Designing an antibody Fv against a RidA family protein from Bacillales

Target sequence: MRKVINTENTPNAVGPYSDAVRVGNLLVCGGQGPIDPVTQRVYSGEFEQEVRITMNNLKAAVEAGGSSMENLVKVNVYLTDINDFESFGKVYREFFKDRYNMPTRVLCQVAGLWGGIRVEVEALAYVED

Starting Fv, with the heavy and light chains each numbered sequentially: VH: QVQLQQSGAELVRPGTSVKVSCKASGYNFKDLIIQWIKQRPGQGLEWIGVIFEGYNLIDYNANFKGKATLTADKSSSIVYMQLSSLTSDDSAVYFCARIPRAGQSEFDYWGQGTTLTVSS VL: DVVMTQTPLSLPVSLGDQASISCSSSQSLLSLNGDNFLHWYLQKPGQSPKLLIYKASNRASGVPDRFSGSGSGTYFTLKISRVEAEDLGVYFCSQISLTSSTFGGGTKLEIK

Modelled complex:
């Protein structure tokens, strides 16, 4: 069964796509960026704060889909500057309780992201019955 | 309905600290975004900072870094603002106010205000 | 930081007059979804501010229809079609975000 997930706890999609889609026990979360959840504008400031907002937006979408950060299967991380790797990692690990129970991850530098943002993340999550 | 109840007026000496509380009711505390605002007599509104427990996020106006400290007690649904090293410039009314998220019904709730008087 | 500039600072009126208050912002307040995150408040003496208009044009609950807001991007207007005694006080425009909020300097609406 396929179910579209949209939530008031994350910024609404800015284009023709959904926050997440659930198929059975799999939740496919769309890309999340540093979008201010109060104003739905791009937050641009300290990089670590951009990551914190991004990761919290992802967490909100995951929870709205009936999953949790502990049930993430895979995370894809897109940076516009690979030198932000350590700053990203510092904030990223705050969202996981068990160092040995983390999702798989790909992190790469891309040529650019929409809206001039410097970080975007997407994820796959498991939804328990 | 949402209500924000602030602690009562404070009369304090310069150089001391004070802690003002803001108790929230009628909403899930994790979903609350609480800002603090200063208003000196006859003057406008000045933003102090924000606390959003659901995002584990606290942020401050640069003018209040080192002056104000925001904390929360999830079990009691209370947000606190501590002001340190008080001077007469800190004499003001202080408000806590809820910030709604973009998708929420749009009314903003303010506490009744807490008057702080710092007298030598 | 977003700077909010409000005019006029003082607006003397007679009861029944139309009143108009302007607010501009140093940055666009337009969201990705097309909403303008500009809000109007009224503060009466000895009280906390009360929300009148949210997202530029939406009246808050209980606000009479003589209040209207308009504008987009960087320029916004609050209008009162027929001023009543209960409308007197100081009006503030504000942009409110997760990481900062800023307020216009206020407009005192008073009887001339």
């Amino acid at each position: 069964m396929r179910k579209v997930i949209n939530t008031e706890n994350t910024p609404n999609a800015v284009g023709p796509y959904s926050d997440a889609v659930r198929v059975g026990n799999l939740l496919v979360c769309g890309g999340q960026g540093p979008i201010d959840p109060v104003t739905q504008r791009v937050y641009s400031g300290e990089f670590e704060q951009e990551v914190r907002i991004t990761m919290n937006n992802l967490k909100a979408a995951v929870e709205a889909g009936g999953s949790s950060m502990e049930n993430l299967v895979k995370v894809n991380v897109y940076l516009t500057d690979i030198n932000d790797f350590e700053s990203f990692g510092k904030v990223y690990r705050e969202f996981f309780k068990d160092r040995y129970n983390m999702p798989t991850r790909v992190l790469c530098q891309v040529a650019g992201l929409w809206g001039g943002i410097r970080v975007e993340v997407e994820a796959l999550a498991y939804v328990e019955d | 309905q949402v209500q924000l109840q602030q602690s009562g007026a404070e009369l304090v000496r310069p150089g001391t600290s004070v802690k003002v509380s803001c108790k929230a009711s009628g909403y899930n505390f994790k979903d609350l975004i609480i800002q603090w605002i200063k208003q000196r007599p006859g003057q406008g509104l000045e933003w102090i900072g924000v606390i959003f427990e659901g995002y584990n996020l606290i942020d401050y106006n640069a003018n209040f870094k080192g002056k104000a400290t925001l904390t929360a007690d999830k079990s009691s649904s209370i947000v606190y603002m501590q002001l340190s090293s008080l001077t007469s410039d800190d004499s003001a009314v202080y408000f806590c106010a809820r910030i709604p998220r973009a998708g929420q019904s749009e009314f903003d709730y303010w506490g009744q205000g807490t008057t702080l008087t710092v007298s030598s | 930081d977003v700077v909010m500039t409000q005019t006029p600072l003082s607006l003397p009126v007679s009861l029944g007059d139309q009143a108009s208050i302007s607010c501009s912002s140093s940055q666009s307040l337009l969201s990705l979804n097309g909403d303008n995150f500009l809000h109007w408040y009224l503060q009466k003496p000895g009280q906390s501010p009360k929300l009148l208009i949210y997202k530029a044009s939406n009246r808050a609950s209980g606000v009479p229809d003589r209040f209207s807001g308009s504008g987009s991007g960087t320029y916004f207007t609050l209008k009162i079609s027929r001023v009543e005694a209960e409308d007197l006080g100081v009006y503030f425009c504000s942009q409110i975000s997760l990481t900062s909020s800023t307020f216009g300097g206020g407009t005192k609406l008073e009887i001339k």

Nothing here was measured: the structures were computed, and every statement about binding was inferred from them.

Design 1. The first replacements were light Leu30→Val/Thr99→Ser. Leu30, in CDR-L1, had only grazed target Arg41, while Thr99, in CDR-L3, had rested against target Tyr43. The modelled interaction got stronger, and this design became the incumbent. Both smaller side chains kept those contacts. Elsewhere, heavy Asp59 moved its hydrogen bond from target Gln49 to Tyr43, and the heavy Ile58 backbone bonded to Gln49. Trimming may have let neighbouring loops settle, but the contacts gave no clear explanation.

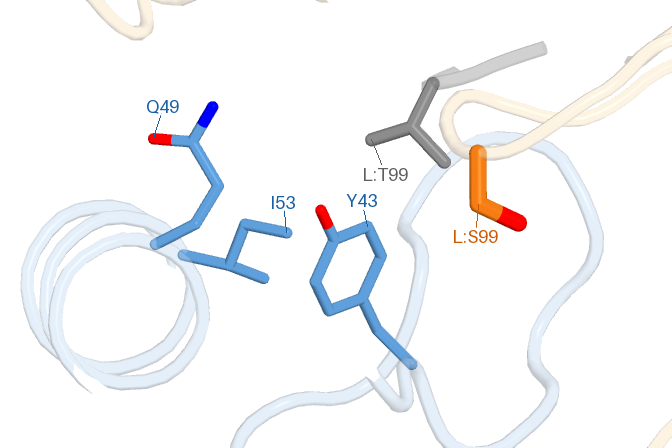
Light Thr99→Ser, with the old side chain in gray, the new one in orange, and target Tyr43, Gln49 and Ile53 in blue. Each close-up shows one of several predicted models, with close polar atoms joined by dashes; some don't hold up in repeat predictions, and the text doesn't count them.

Design 2. Heavy Ala102→Ile came with light Leu98→Tyr. Ala102, in CDR-H3, had touched target Asn9 and Pro37. Leu98, in CDR-L3, had lain against the target loop at Asp36, Pro37 and Val38, with a backbone hydrogen bond to Asp36. Predicted affinity was lower. Ile102 additionally reached target Thr10, but Tyr98 made no lasting contact. The aromatic ring was probably too bulky for the space that leucine had filled.

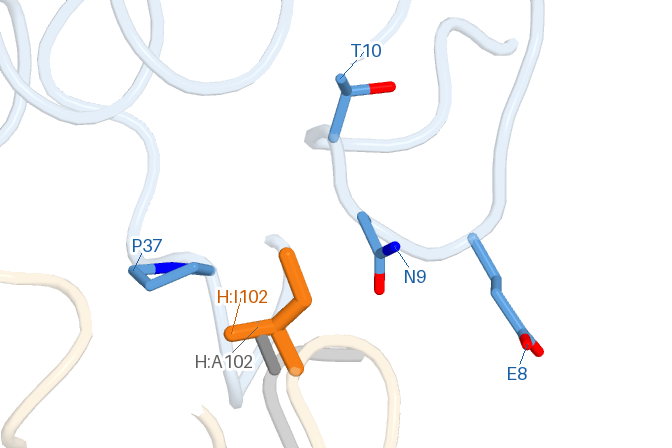
Heavy Ala102→Ile beside target Glu8, Asn9, Thr10 and Pro37.

Design 3. Next came heavy Gly54→Leu and light Phe37→Gln. Gly54, in CDR-H2, had brushed target Asn56, and Phe37, in CDR-L1, had covered target Val38 and Thr39. This design was predicted to bind worse. Gln37 hydrogen-bonded to the Thr39 backbone but left Val38. Leu54 met target Asn9, while heavy Tyr55 and Leu57 both lost target Ile53. A side chain in place of glycine may have displaced CDR-H2, though the polar glutamine could also have contributed.

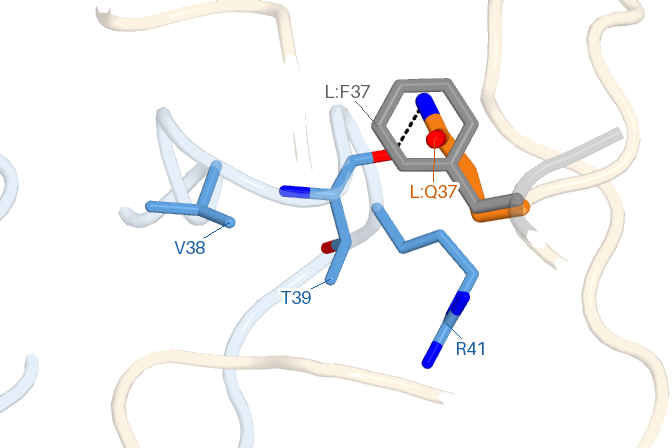
Light Phe37→Gln with target Val38, Thr39 and Arg41.

Design 4. The light chain received Ser28→Asp/Asn33→His/Leu98→Ile. In CDR-L1, the Ser28 backbone had bonded to target Arg41, and Asn33 had skimmed target Asn12, Val14 and Gln40. Leu98 had held the target's Asp36 to Val38 stretch. Predicted affinity was about the same, and the incumbent stayed. Asp28 kept the backbone bond, His33 leaned on Gln40, and Ile98 preserved leucine's contacts while adding target Tyr43. An aliphatic side chain of equal size apparently suited position 98.

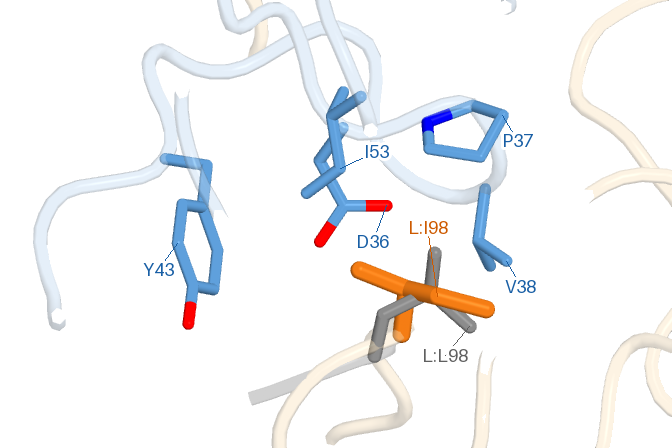
Light Leu98→Ile among target Asp36, Pro37, Val38, Tyr43 and Ile53.

Design 5. Heavy Phe52→Val/Gly54→Tyr altered two CDR-H2 residues that had made only glancing contact, with target Pro37 and Asn56 respectively. The modelled interaction got much weaker. Tyr54 formed a hydrogen bond to target Glu63, Val52 had no stable partner, and CDR-H3 lost contacts with target Pro37 and Val38. Glycine allows backbone shapes that other residues resist, so its loss may have strained the loop, as suspected in design 3. Phe52 may also have supported the loop from within.

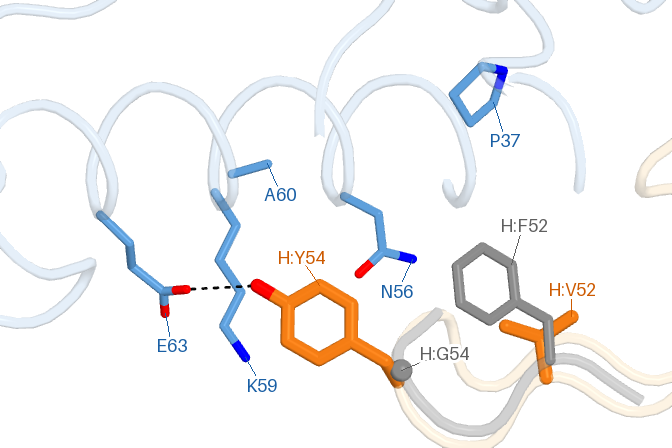
Heavy Gly54→Tyr/Phe52→Val with target Pro37, Asn56, Lys59, Ala60 and Glu63.

Design 6. The replacements were heavy Tyr55→Asn/Ser105→Leu. Tyr55, in CDR-H2, had bridged target Pro37 in the loop and Ile53 and Asn56 in a helix. It had also hydrogen-bonded to target Asn57 and, through backbone, to Asn56. Ser105, in CDR-H3, had touched target Val38. The design was predicted to bind far worse. It could not be placed reliably on the target, so its contacts were unknown. Removing the bridging ring was a plausible cause, although crowding by Leu105 could not be excluded.

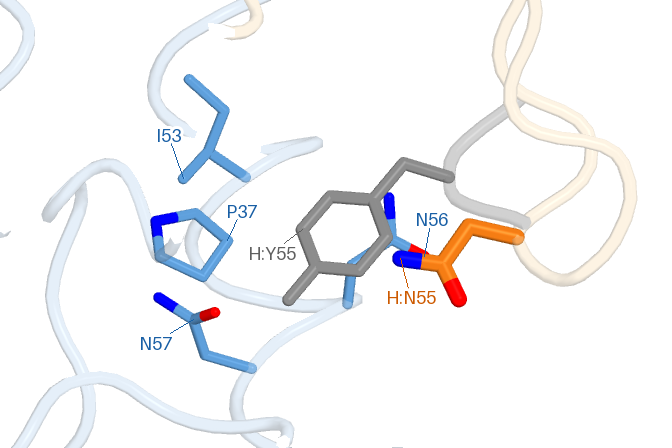
Heavy Tyr55→Asn with target Pro37, Ile53, Asn56 and Asn57.

Design 7. Heavy Tyr55→Met/Asp59→Pro was combined with light Leu32→Val. Tyr55 had spanned the target's loop and helix, and Asp59 had bonded to target Tyr43. Leu32, in CDR-L1, had nestled among target Ile35, Gln40 and Trp114, pairing its backbone with that of Gln40. Predicted affinity was much lower. Met55 retained only target Pro37 and Asn56, Pro59 lost the bond, and the shorter Val32 reached only Gln40. Thinner hydrophobic contact in both chains probably mattered, but the three effects could not be separated.

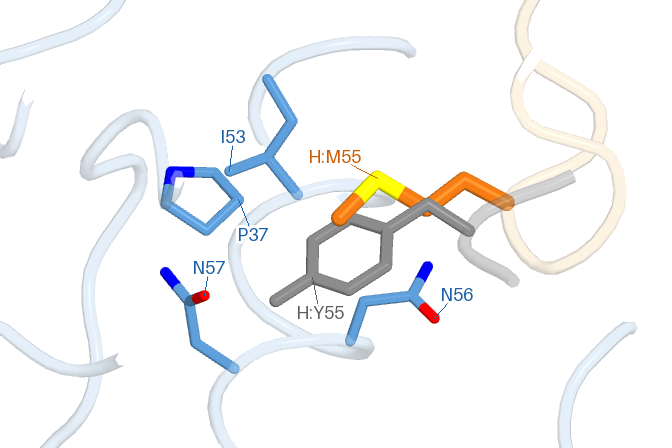
Heavy Tyr55→Met with target Pro37, Ile53, Asn56 and Asn57.

Design 8. In heavy Tyr55→Glu/Gly103→Ala, the ring that had covered target Pro37 and Ile53 was exchanged along with a CDR-H3 glycine whose backbone had bonded to Pro37. The modelled interaction got weaker. Glu55 held only target Asn56. Ala103 touched target Glu8, and heavy Ala102 took over the bond to Pro37. Since that bond survived, the likelier cost was a carboxylate's poor match to the nonpolar proline and isoleucine.

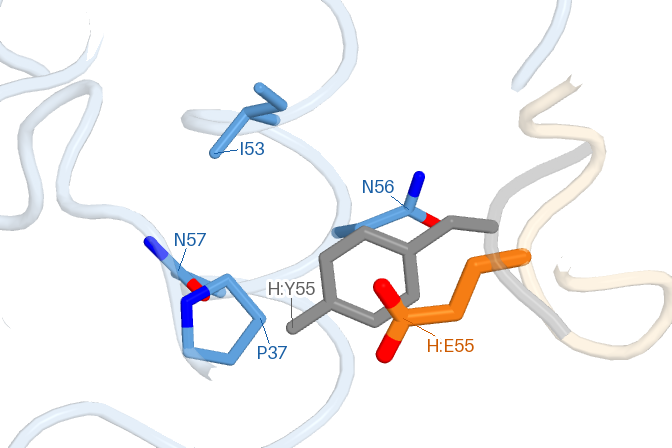
Heavy Tyr55→Glu with target Pro37, Ile53, Asn56 and Asn57.

Design 9. Light Leu29→Met/Leu98→Pro changed a CDR-L1 residue at the fringe of target Arg41 and the leucine lying along target Asp36 to Val38. This pair was predicted to bind much worse. Met29 pressed more closely on Arg41, though light Ser28 lost its bond there. Pro98 still touched Asp36 and Val38 but gave up target Pro37 and the backbone bond to Asp36. Proline has no amide hydrogen and restricts the backbone, either of which could explain that lost bond.

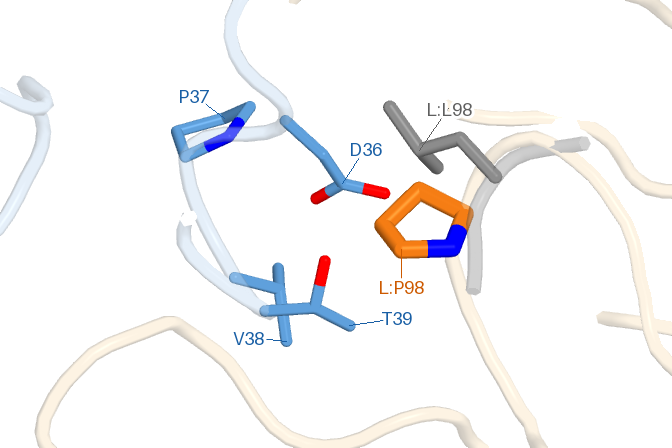
Light Leu98→Pro with target Asp36, Pro37, Val38 and Thr39.

Design 10. The heavy chain took Tyr55→Ser/Gln104→Thr/Ser105→Phe. Tyr55 had engaged target Pro37, Ile53, Asn56 and Asn57, while Ser105 and, faintly, Gln104 had touched target Val38. Predicted affinity was far lower. Ser55 contacted only Asn56, Thr104 lost touch, and Phe105 stayed on Val38. Heavy residues 57 to 59 also lost contacts, and heavy Asp31 came near the like-charged target Glu63. Serine was probably too small to hold CDR-H2 in position.

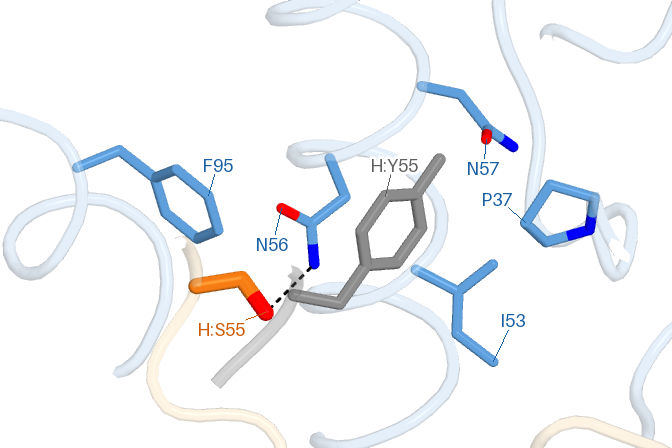
Heavy Tyr55→Ser with target Pro37, Ile53, Asn56, Asn57 and Phe95.

Design 11. Heavy Tyr55→Trp accompanied light Phe37→Leu. The tyrosine had bridged target Pro37 and the helix, and the phenylalanine had lain over target Val38 and Thr39. The design was predicted to bind better and became the incumbent, with both replacements carried forward. Trp55 kept target Pro37, Ile53 and Asn56, including the backbone bond, but lost the bond to target Asn57. Leu37 touched only Thr39. A broad aromatic face therefore seemed more important at heavy 55 than the tyrosine hydroxyl, although neither replacement was tested alone.

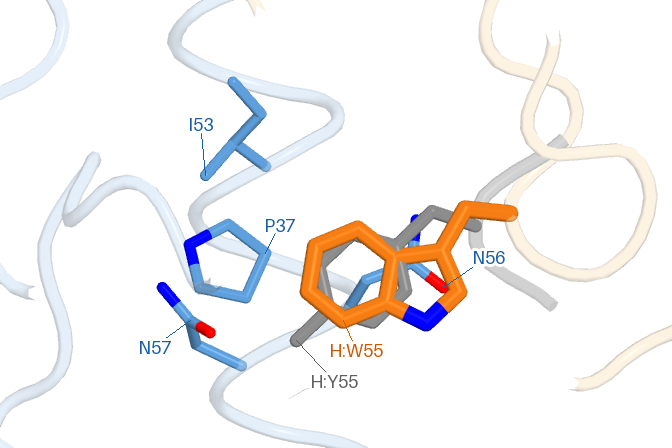
Heavy Tyr55→Trp with target Pro37, Ile53, Asn56 and Asn57.

Design 12. Heavy Leu57→Phe/Asp108→Leu was joined by light Leu37→Val. Leu57, in CDR-H2, had rested on target Gln49 and Ile53, and Leu37 on target Thr39. Asp108, in CDR-H3, had made no persistent target contact. The modelled interaction got stronger, and all three passed into the new incumbent. Phe57 kept leucine's partners and added target Tyr43 and Arg52, Val37 stayed on Thr39, and Leu108 remained out of contact. The ring's wider coverage was the most visible explanation, though the other replacements may have helped indirectly.

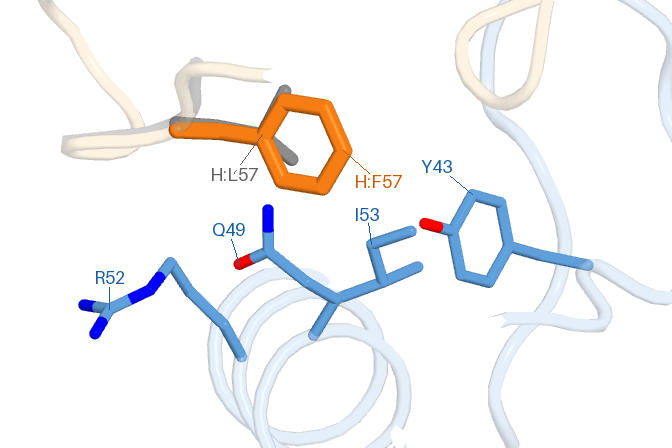
Heavy Leu57→Phe among target Tyr43, Gln49, Arg52 and Ile53.

Design 13. Three tyrosines entered as heavy Asn56→Tyr and light Ser31→Tyr/Ser99→Tyr. Heavy Asn56, in CDR-H2, had made a backbone hydrogen bond to target Arg52, while Ser31 and Ser99 had sat against target Gln40 and Tyr43 respectively. The result was predicted to bind far worse. No trustworthy arrangement of the complex emerged. Large rings at closely fitting positions may have caused clashes, but none could be singled out.

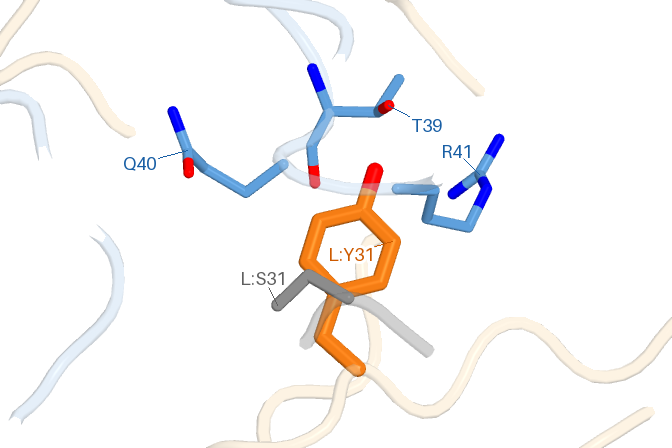
Light Ser31→Tyr, laid onto the incumbent's pose, with target Thr39, Gln40 and Arg41.

Design 14. Heavy Asn56→Asp was paired with light Leu98→Gly. The asparagine had bonded to target Arg52, and the leucine had by now contacted target Tyr43 as well as Asp36, Pro37 and Val38. Predicted affinity was much lower. Asp56 only brushed Arg52, forming no salt bridge despite the opposite charges. Gly98 kept the backbone bond to Asp36 but none of the packing, which suggested that this bond could not stand in for the side chain.

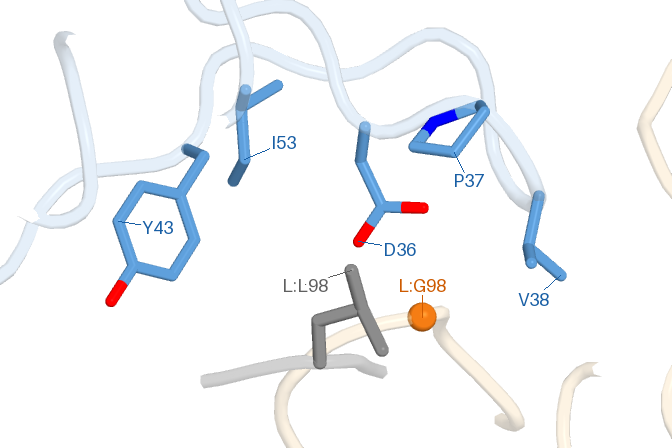
Light Leu98→Gly with target Asp36, Pro37, Val38, Tyr43 and Ile53.

Design 15. Heavy Asn56→Ile and light Leu29→Met replaced residues that had made backbone hydrogen bonds to target Arg52 and Arg41 respectively. The modelled interaction got far weaker. Both new residues merely grazed their arginines, although light Ser28 picked up a bond to Arg41. Heavy Phe57 lost target Tyr43, and heavy Ala102 lost target Pro37 and Gln40. Asparagine may have stabilised the CDR-H2 turn, which would fit all three replacements tried there. However, Met29 had also appeared in design 9 and could have shared the cost.

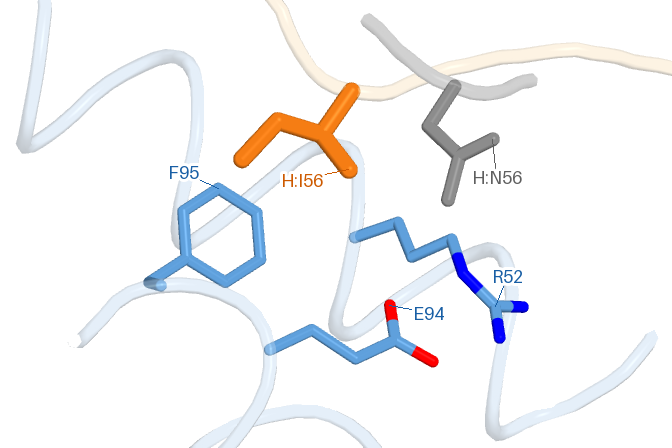
Heavy Asn56→Ile with target Arg52, Glu94 and Phe95.

The best overall was design 12, which carried heavy Tyr55→Trp/Leu57→Phe/Asp108→Leu and light Leu30→Val/Phe37→Val/Thr99→Ser. It was predicted to bind far better than the starting Fv, with a confidently modelled interface.

Final sequence: VH: QVQLQQSGAELVRPGTSVKVSCKASGYNFKDLIIQWIKQRPGQGLEWIGVIFEGWNFIDYNANFKGKATLTADKSSSIVYMQLSSLTSDDSAVYFCARIPRAGQSEFLYWGQGTTLTVSS VL: DVVMTQTPLSLPVSLGDQASISCSSSQSLVSLNGDNVLHWYLQKPGQSPKLLIYKASNRASGVPDRFSGSGSGTYFTLKISRVEAEDLGVYFCSQISLSSSTFGGGTKLEIK

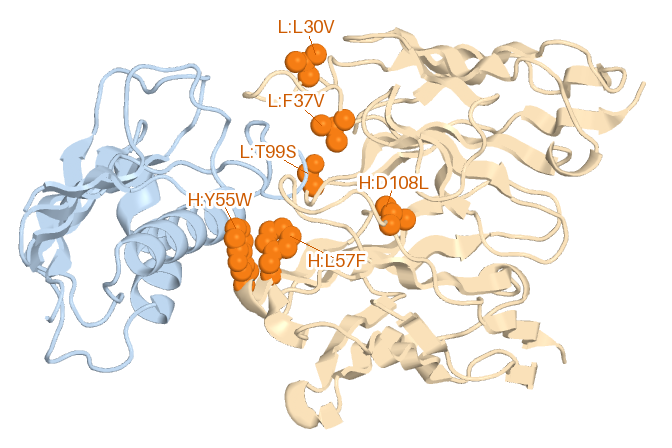
The whole final complex, with the target in pale blue, the Fv in pale orange, and side chains that differ from the start as orange spheres.

The predictions favored a binder that gripped both the target loop from Ile35 to Tyr43 and the helix bearing Gln49, Arg52, Ile53 and Asn56. On the helix side, they favored aromatic residues at heavy 55 and 57, with Gly54 and Asn56 retained beside them. On the loop, they favored leucine or isoleucine at light 98, leucine at light 32 to reach target Ile35 and Trp114, a compact nonpolar residue at light 37, and small residues at light 31 and 99. Backbone hydrogen bonds to target Asp36, Pro37, Gln40, Arg41, Gln49, Arg52 and Asn56 completed the interface.

Because replacements always came in groups, each preference remained an inference. With that caution, the predictions favored avoiding non-aromatic residues at heavy 55, replacement of heavy Gly54 or Asn56, methionine at light 29, and tyrosine, proline or glycine at light 98.